# Designing a minibinder for a RimJ/RimL acetyltransferase

A lysine projects from a strand of the target, offering a positive charge between a tyrosine-bearing stretch of sheet and a partly hydrophobic helix. This site belongs to a RimJ/RimL family protein N-acetyltransferase from Paraliobacillus ryukyuensis, and our binder is a helical protein of 71 residues.

Target sequence: MKLTGDQLKVTQLTEKHVRLLLRHRLDFFREFNIPYEKSWPSNAISIALPLYYDQLLKKEQSNLFGPCMIQLLLTNQIIGEFNLKQIDHCIEIGYHIFPRHRNNGYATEALKLVCKYIDQIKEIDLIRAYCYKNNKISLHILKKIGFQIKIIEDVITLERGKEA

Starting binder: MSKEEIFREFVAELSEARKKGPEEARKVIEDFLEEYGSQLLKLQRLFLRRALARIGEPNAVVGEIFSALMV

Predicted starting complex, target first:
Amino acid sequence: MKLTGDQLKVTQLTEKHVRLLLRHRLDFFREFNIPYEKSWPSNAISIALPLYYDQLLKKEQSNLFGPCMIQLLLTNQIIGEFNLKQIDHCIEIGYHIFPRHRNNGYATEALKLVCKYIDQIKEIDLIRAYCYKNNKISLHILKKIGFQIKIIEDVITLERGKEA
Amino acid sequence: MSKEEIFREFVAELSEARKKGPEEARKVIEDFLEEYGSQLLKLQRLFLRRALARIGEPNAVVGEIFSALMV
């Protein structure tokens, strides 16, 4: 998966991406002509990469879309990460924009780009996100993109229908 | 021990167990939830429990572990 928008691209990590990140992180930036970013990969991605790499090597058919990097088109700068996974007829999503890149509309653009892609997947009826109640910024962005609150607990469940 | 160190050790153990089969992987996740579950966020526990329910689907398990780590 590689999605290109107006200012951003969202790219699923390939076997080669992951191999270089695991072997020697600086080689990743050099090989792909990506400006160095000390905040990426996040600790979460770094810890999970060996599991993801093992699945990529097996080349099994998968409902795993996996981790994605979010980059500026103009500079190739990595500004955040996106994660997608399929559960039955639903795609669950998570995203993170690095603090210094927030408040530029990048989360909104990335979400629109990914949701537009998911809208084209015939077998998928629903996009789901979870948001802690106190994460008002993410909650606002998700509602603006067309997500609706479905469950209100400590964790808020939001869902968006296909081509809402 | 930091949350990062706890998860790093968990994933290392899970990676080895998955080479042996889904029942070994199940035990690693179950033991982790038993020992550390009270220190985890609700979403982390949700995703780990879903990994257990889908233990026979290797890619689904990886997806749930990613989600738990990204919380």

All complexes here are computer models, and all binding outcomes are predictions drawn from them, not measurements. Each variant changes the binder and is compared with the baseline, the best design so far.

## The strand face and the pocket beside it

Under F47H, predicted affinity holds steady. Binder F47, on helix 3, rests against target Y130. Histidine keeps that contact and adds a hydrogen bond to target K85, but hydrogen bonds from binder L43 to target Y132 and binder S67 to target N83 disappear. Gains and losses may cancel, and F47 stays.

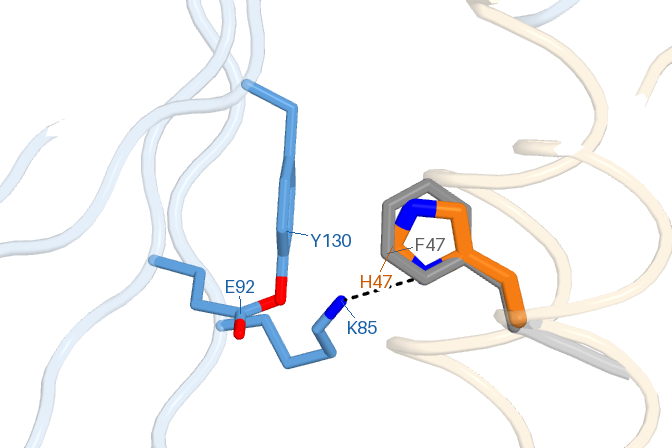
F47H near target K85, E92 and Y130, with the old side chain gray, the new one orange and target residues blue. Throughout, dashed lines are the polar contacts of just the one model drawn; a bond that most other predictions lack is treated as absent in the text.

R50Y, compared with the baseline, is predicted to reduce affinity sharply. Binder R50, also on helix 3, forms a salt bridge with target E92 despite lying near the positive K85 and R128. Tyrosine cannot supply that charge, and the variant has no reliable pose.

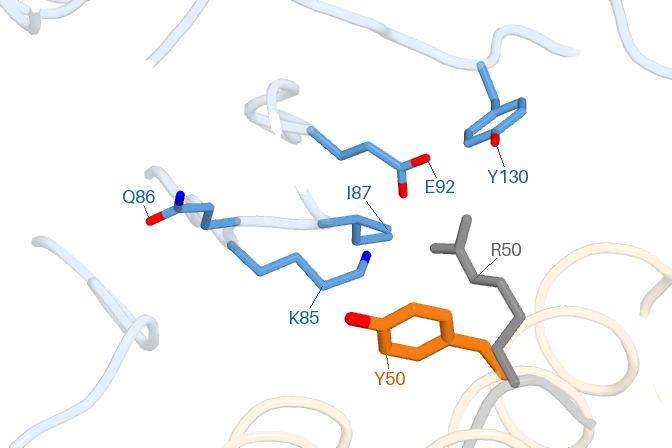
R50Y laid onto the baseline pose, near target K85, I87, E92 and Y130.

Variant F66E is modelled as strongly affinity-lowering. Binder F66, on helix 4, fills a pocket lined by target I45, A48 and P67. Glutamate only grazes its surroundings, the binder shifts, and the hydrogen bonds to target Y132 and N83 are lost. Burying a carboxylate among nonpolar groups is probably too costly.

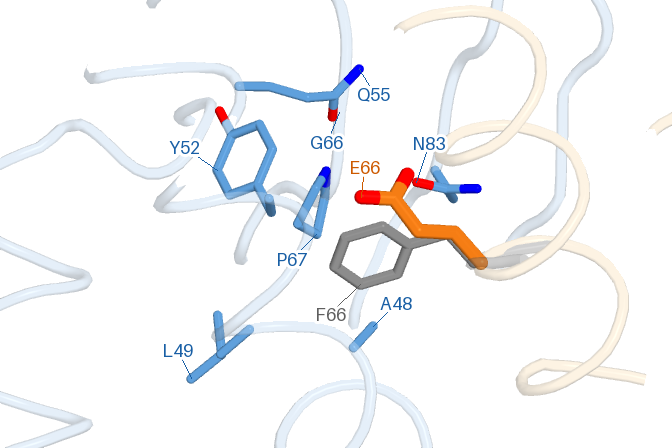
F66E among target A48, Y52, Q55, G66, P67 and N83.

For R50I, the prediction is very unfavorable. Isoleucine removes the bridge to target E92, and again no dependable pose emerges. Neither an aromatic nor a branched side chain substitutes, which suggests that arginine's charge and reach matter.

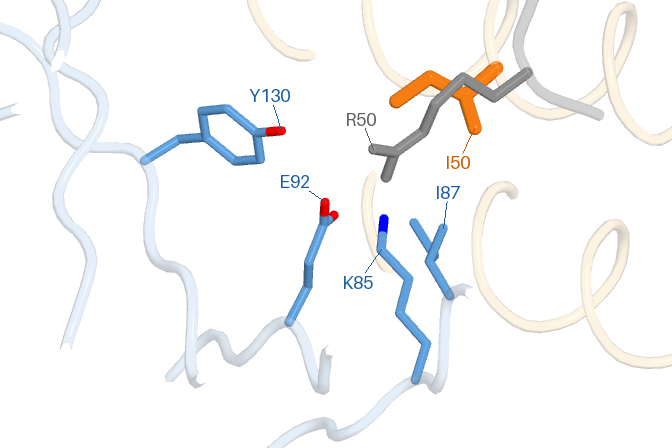
R50I near target K85, I87, E92 and Y130.

With S67K, expected affinity falls steeply. The small hydroxyl of binder S67, on helix 4, hydrogen-bonds to target N83 and K85. The lysine variant cannot be placed with confidence; plausibly the longer side chain crowds this spot and repels K85.

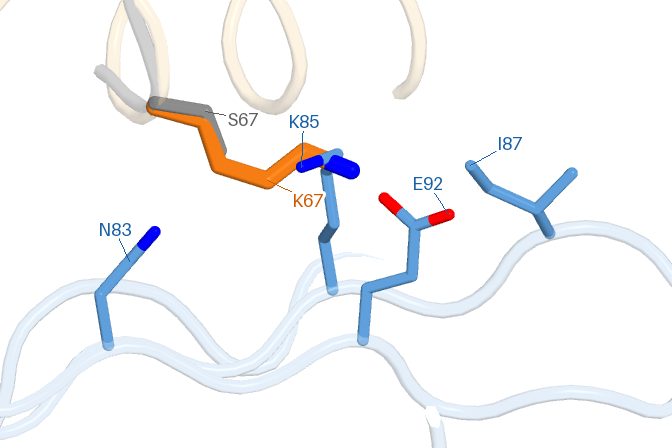
S67K superimposed on the baseline pose, beside target N83, K85 and E92.

## The rim and the strand contacts

R18L/E57Q is predicted to preserve affinity. Binder R18, on helix 1, brushes target L51 and Q55, while leucine brushes only L51. Binder loop residue E57 has no stable partner, and glutamine just reaches target N63. These marginal contacts seem to matter little, even with the binder S67 bond to target N83 gone. Neither change is kept.

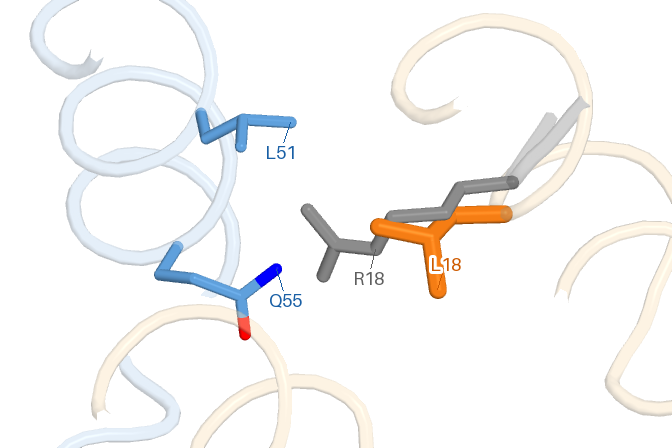
R18L beside target L51 and Q55.

Variant F47E/R50T is computed to be strongly affinity-lowering. It removes both the ring against target Y130 and the bridge to target E92, leaving no trustworthy pose. Losing R50 could suffice, given the earlier variants, so we cannot judge F47E separately.

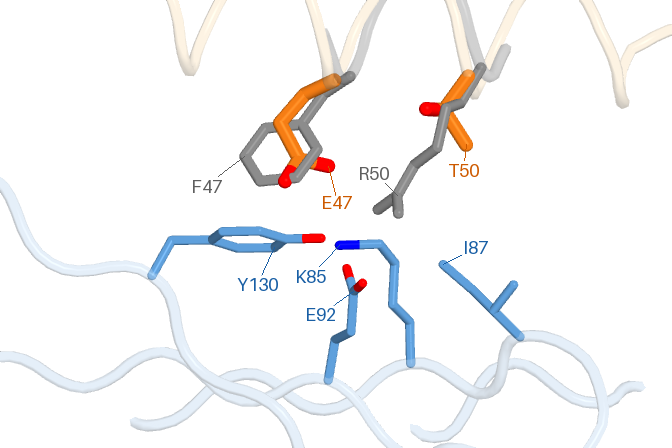
F47E/R50T laid onto the baseline pose, near target K85, E92 and Y130.

For E57L, the forecast is very unfavorable. Binder E57 makes no lasting target contact, yet leucine leaves the pose uncertain. The contacts do not explain this. Since glutamine was tolerated alongside R18L, the loop may need a polar residue more than a charge.

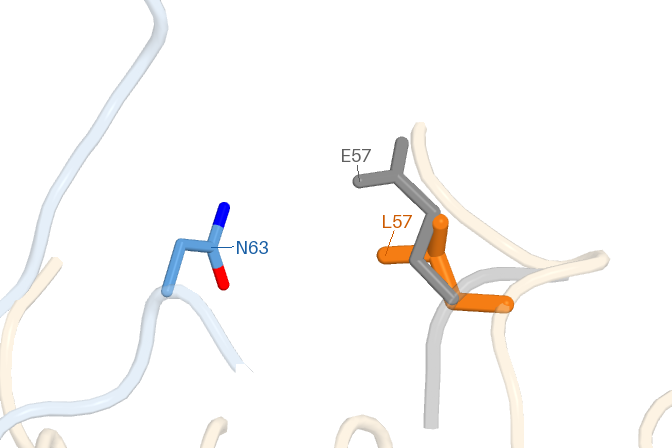
E57L overlaid on the baseline pose, near target N63.

Under M70F, modelled affinity is essentially unchanged. Binder M70, on helix 4, lies against target A44, E81 and N83. Phenylalanine leaves A44, keeps the other partners and reaches target F82, G94, Y95 and H96, while the binder S67 bond to N83 drops out. A wider footprint is not automatically a gain, and M70 stays.

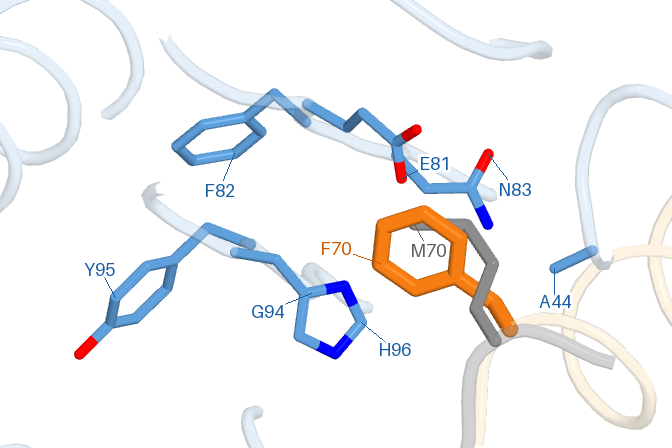
M70F among target A44, E81, F82, N83, G94, Y95 and H96.

## The binder's N-terminal end

S2T/F7W is predicted to enhance affinity over the baseline. Binder position 2 has no persistent target contact before or after, and on helix 1 tryptophan skims target I47 just as phenylalanine does. The binder L43 backbone bond to target Y132 is lost. The contacts offer no reason for the gain, and neither change can be credited alone. Both enter the baseline.

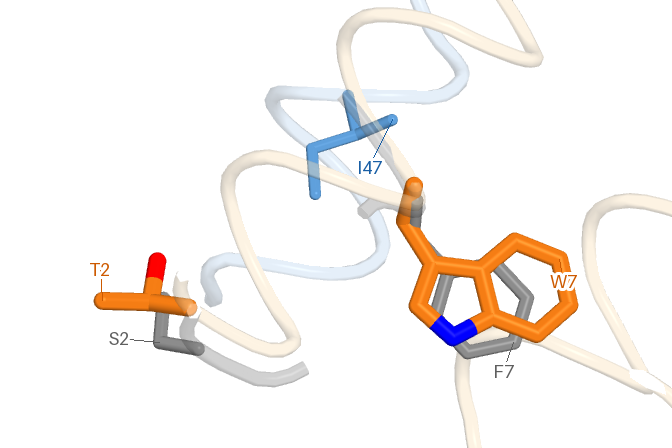
S2T/F7W, with target I47 shown.

Variant E4D is modelled as affinity-preserving. In the current baseline, binder E4 on helix 1 only grazes target N43 and I47. The shorter aspartate sits against both and hydrogen-bonds to N43. An exposed bond competes with water, which may be why it adds little. E4 is retained.

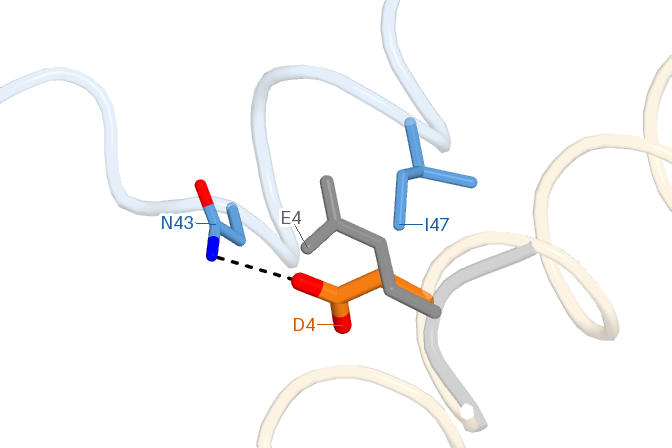
E4D beside target N43 and I47.

## Helix 4 across the site

For E64W, the predicted effect is very unfavorable. Binder E64 lies along target K85 and forms a salt bridge with it. Tryptophan replaces that charge with a bulky ring, and no convincing pose results. Lost pairing, crowding or both could be responsible.

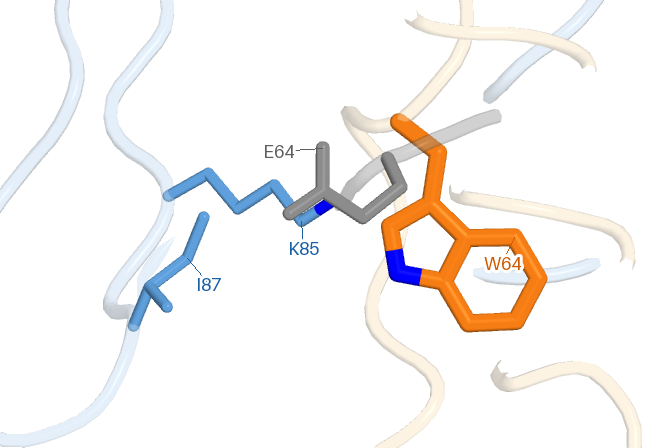
E64W near target K85 and I87.

Under S67I, computed affinity goes down. The serine's hydrogen bond to target K85 gives way to faint contact with target N83, K85 and E92. Elsewhere, binder R54 gains a salt bridge with target D88, but binder L46 and R50 lose contacts with target Y130. Together with S67K, this suggests that the position suits a small polar residue.

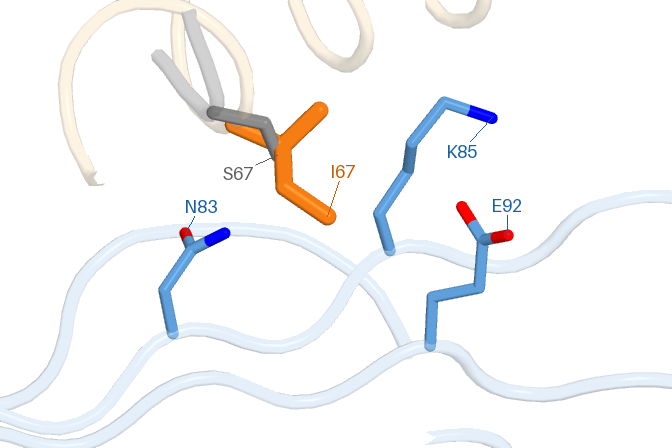
S67I beside target N83, K85 and E92.

F66L, compared with the baseline, is predicted to enhance affinity. Leucine keeps phenylalanine's contacts with target I45, A48, P67 and N83 and adds target G66. Unlike glutamate, it keeps the pocket nonpolar, and it may fit more comfortably than a rigid ring. L66 joins the baseline.

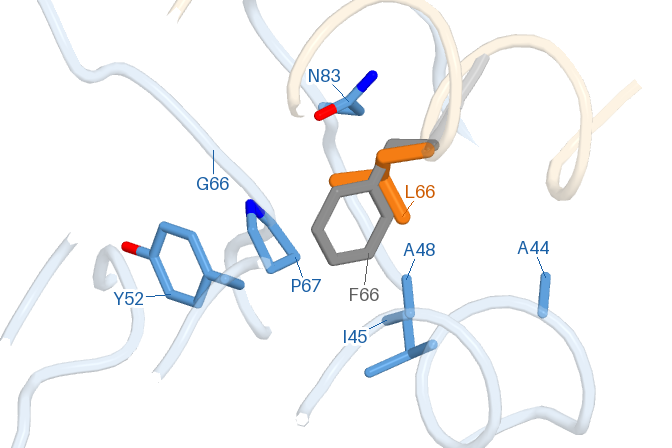
F66L among target I45, A48, G66, P67 and N83.

Variant V62I is modelled as affinity-lowering. Binder V62 nestles against target L51, Y52 and Q55; isoleucine trades Y52 for target F65. Other contacts go too: binder R54 with target I87, binder N59 with target L64, and binder L66 with target A48. One extra carbon seems enough to unsettle the neighbors, so V62 stays.

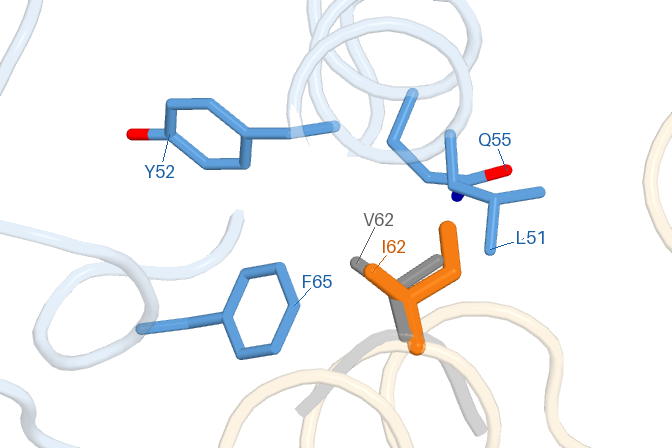
V62I against target L51, Y52, Q55 and F65.

## Along the target helix

For S15R, the prediction is favorable. Binder S15, on helix 1, hardly reaches target L51. Arginine stretches along target P50, L51 and D54 and forms a salt bridge with D54, while binder R18 is no longer close to the like-charged target K58. Its hydrocarbon stem and charged tip appear well matched to this mixed surface. R15 is carried forward.

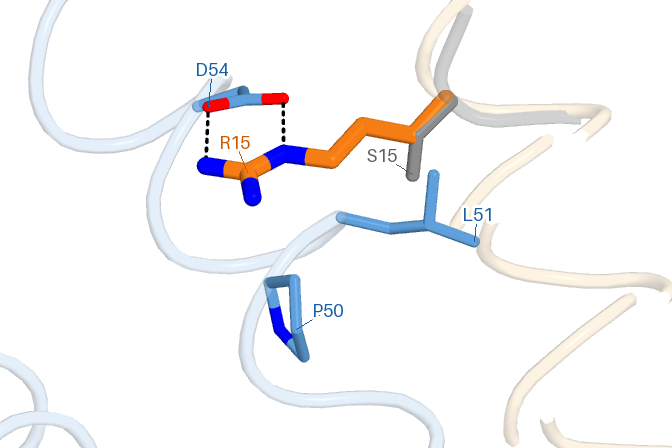
S15R along target P50, L51 and D54.

Under F47V/L69M, expected affinity drops sharply. In the baseline, binder F47 covers target Y130, and binder L69 on helix 4 fits against target A44, I47 and A48. The variant has no reliable pose. Valine lacks a ring and methionine is more flexible than leucine, but we cannot tell which matters.

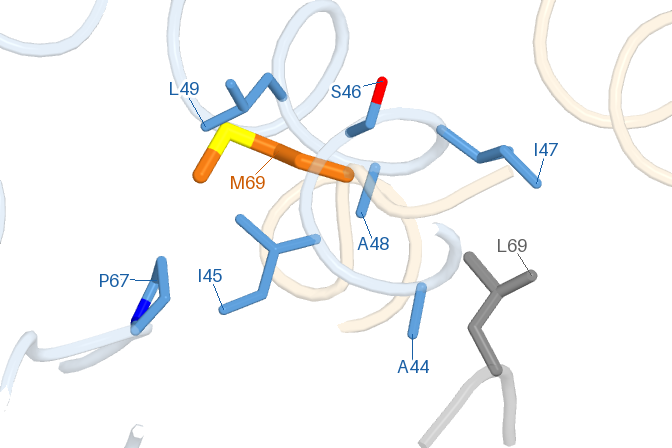
L69M laid onto the baseline pose, near target A44, I47 and A48.

R15L/L69F is predicted to reduce affinity greatly. Binder L15 still touches target P50, L51 and D54 but cannot form the salt bridge. Binder R18 takes over that pairing, though it again lies near target K58. Binder F69 keeps leucine's partners, yet binder L66 loses target I45 and N83, and binder R54 loses its bond to the target Q86 backbone. The ring may pry the interface apart, but the two changes cannot be separated.

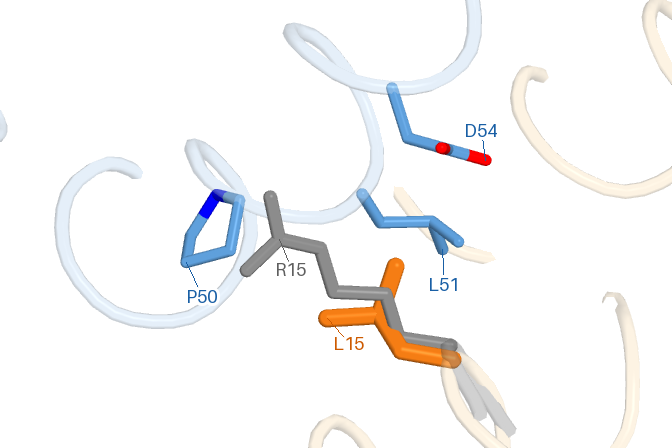
R15L beside target P50, L51 and D54.

## The whole interface

The best design carries S2T/F7W/S15R/F66L. Its modelled interface is confident, and it is predicted to bind far better than the starting design.

Final binder: MTKEEIWREFVAELREARKKGPEEARKVIEDFLEEYGSQLLKLQRLFLRRALARIGEPNAVVGEILSALMV

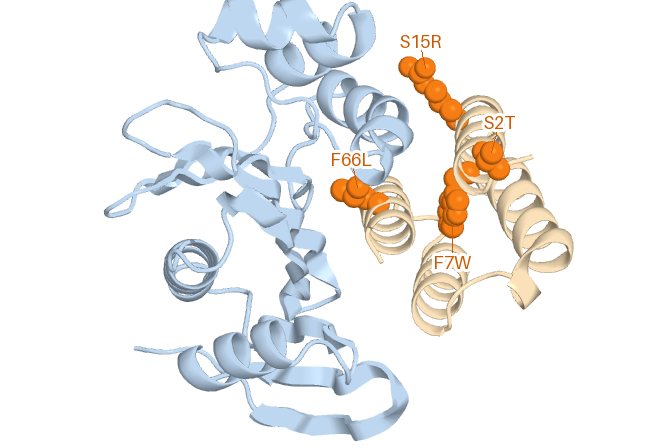
The final complex, with the target pale blue, the binder pale orange and side chains that differ from the start as orange spheres.

Along the target helix, the predictions favor closely fitted nonpolar side chains: binder V62 against L51 and Y52, L66 in the pocket by I45, A48 and P67, and L69 against A44 and I47, although L69 was never varied alone. At the edge, they favor a long positive residue at binder position 15, reaching target D54.

On the strands, they favor polar complementarity: binder R50 for target E92, binder E64 for target K85, and a small hydroxyl at binder position 67 for target N83 and K85. A ring at binder position 47 suits target Y130, and position 70 accepts methionine or phenylalanine.

The models argue against a negative charge at binder position 66, extra bulk at 62 or 67, uncharged replacements at 50, tryptophan at 64 and leucine in the loop at 57.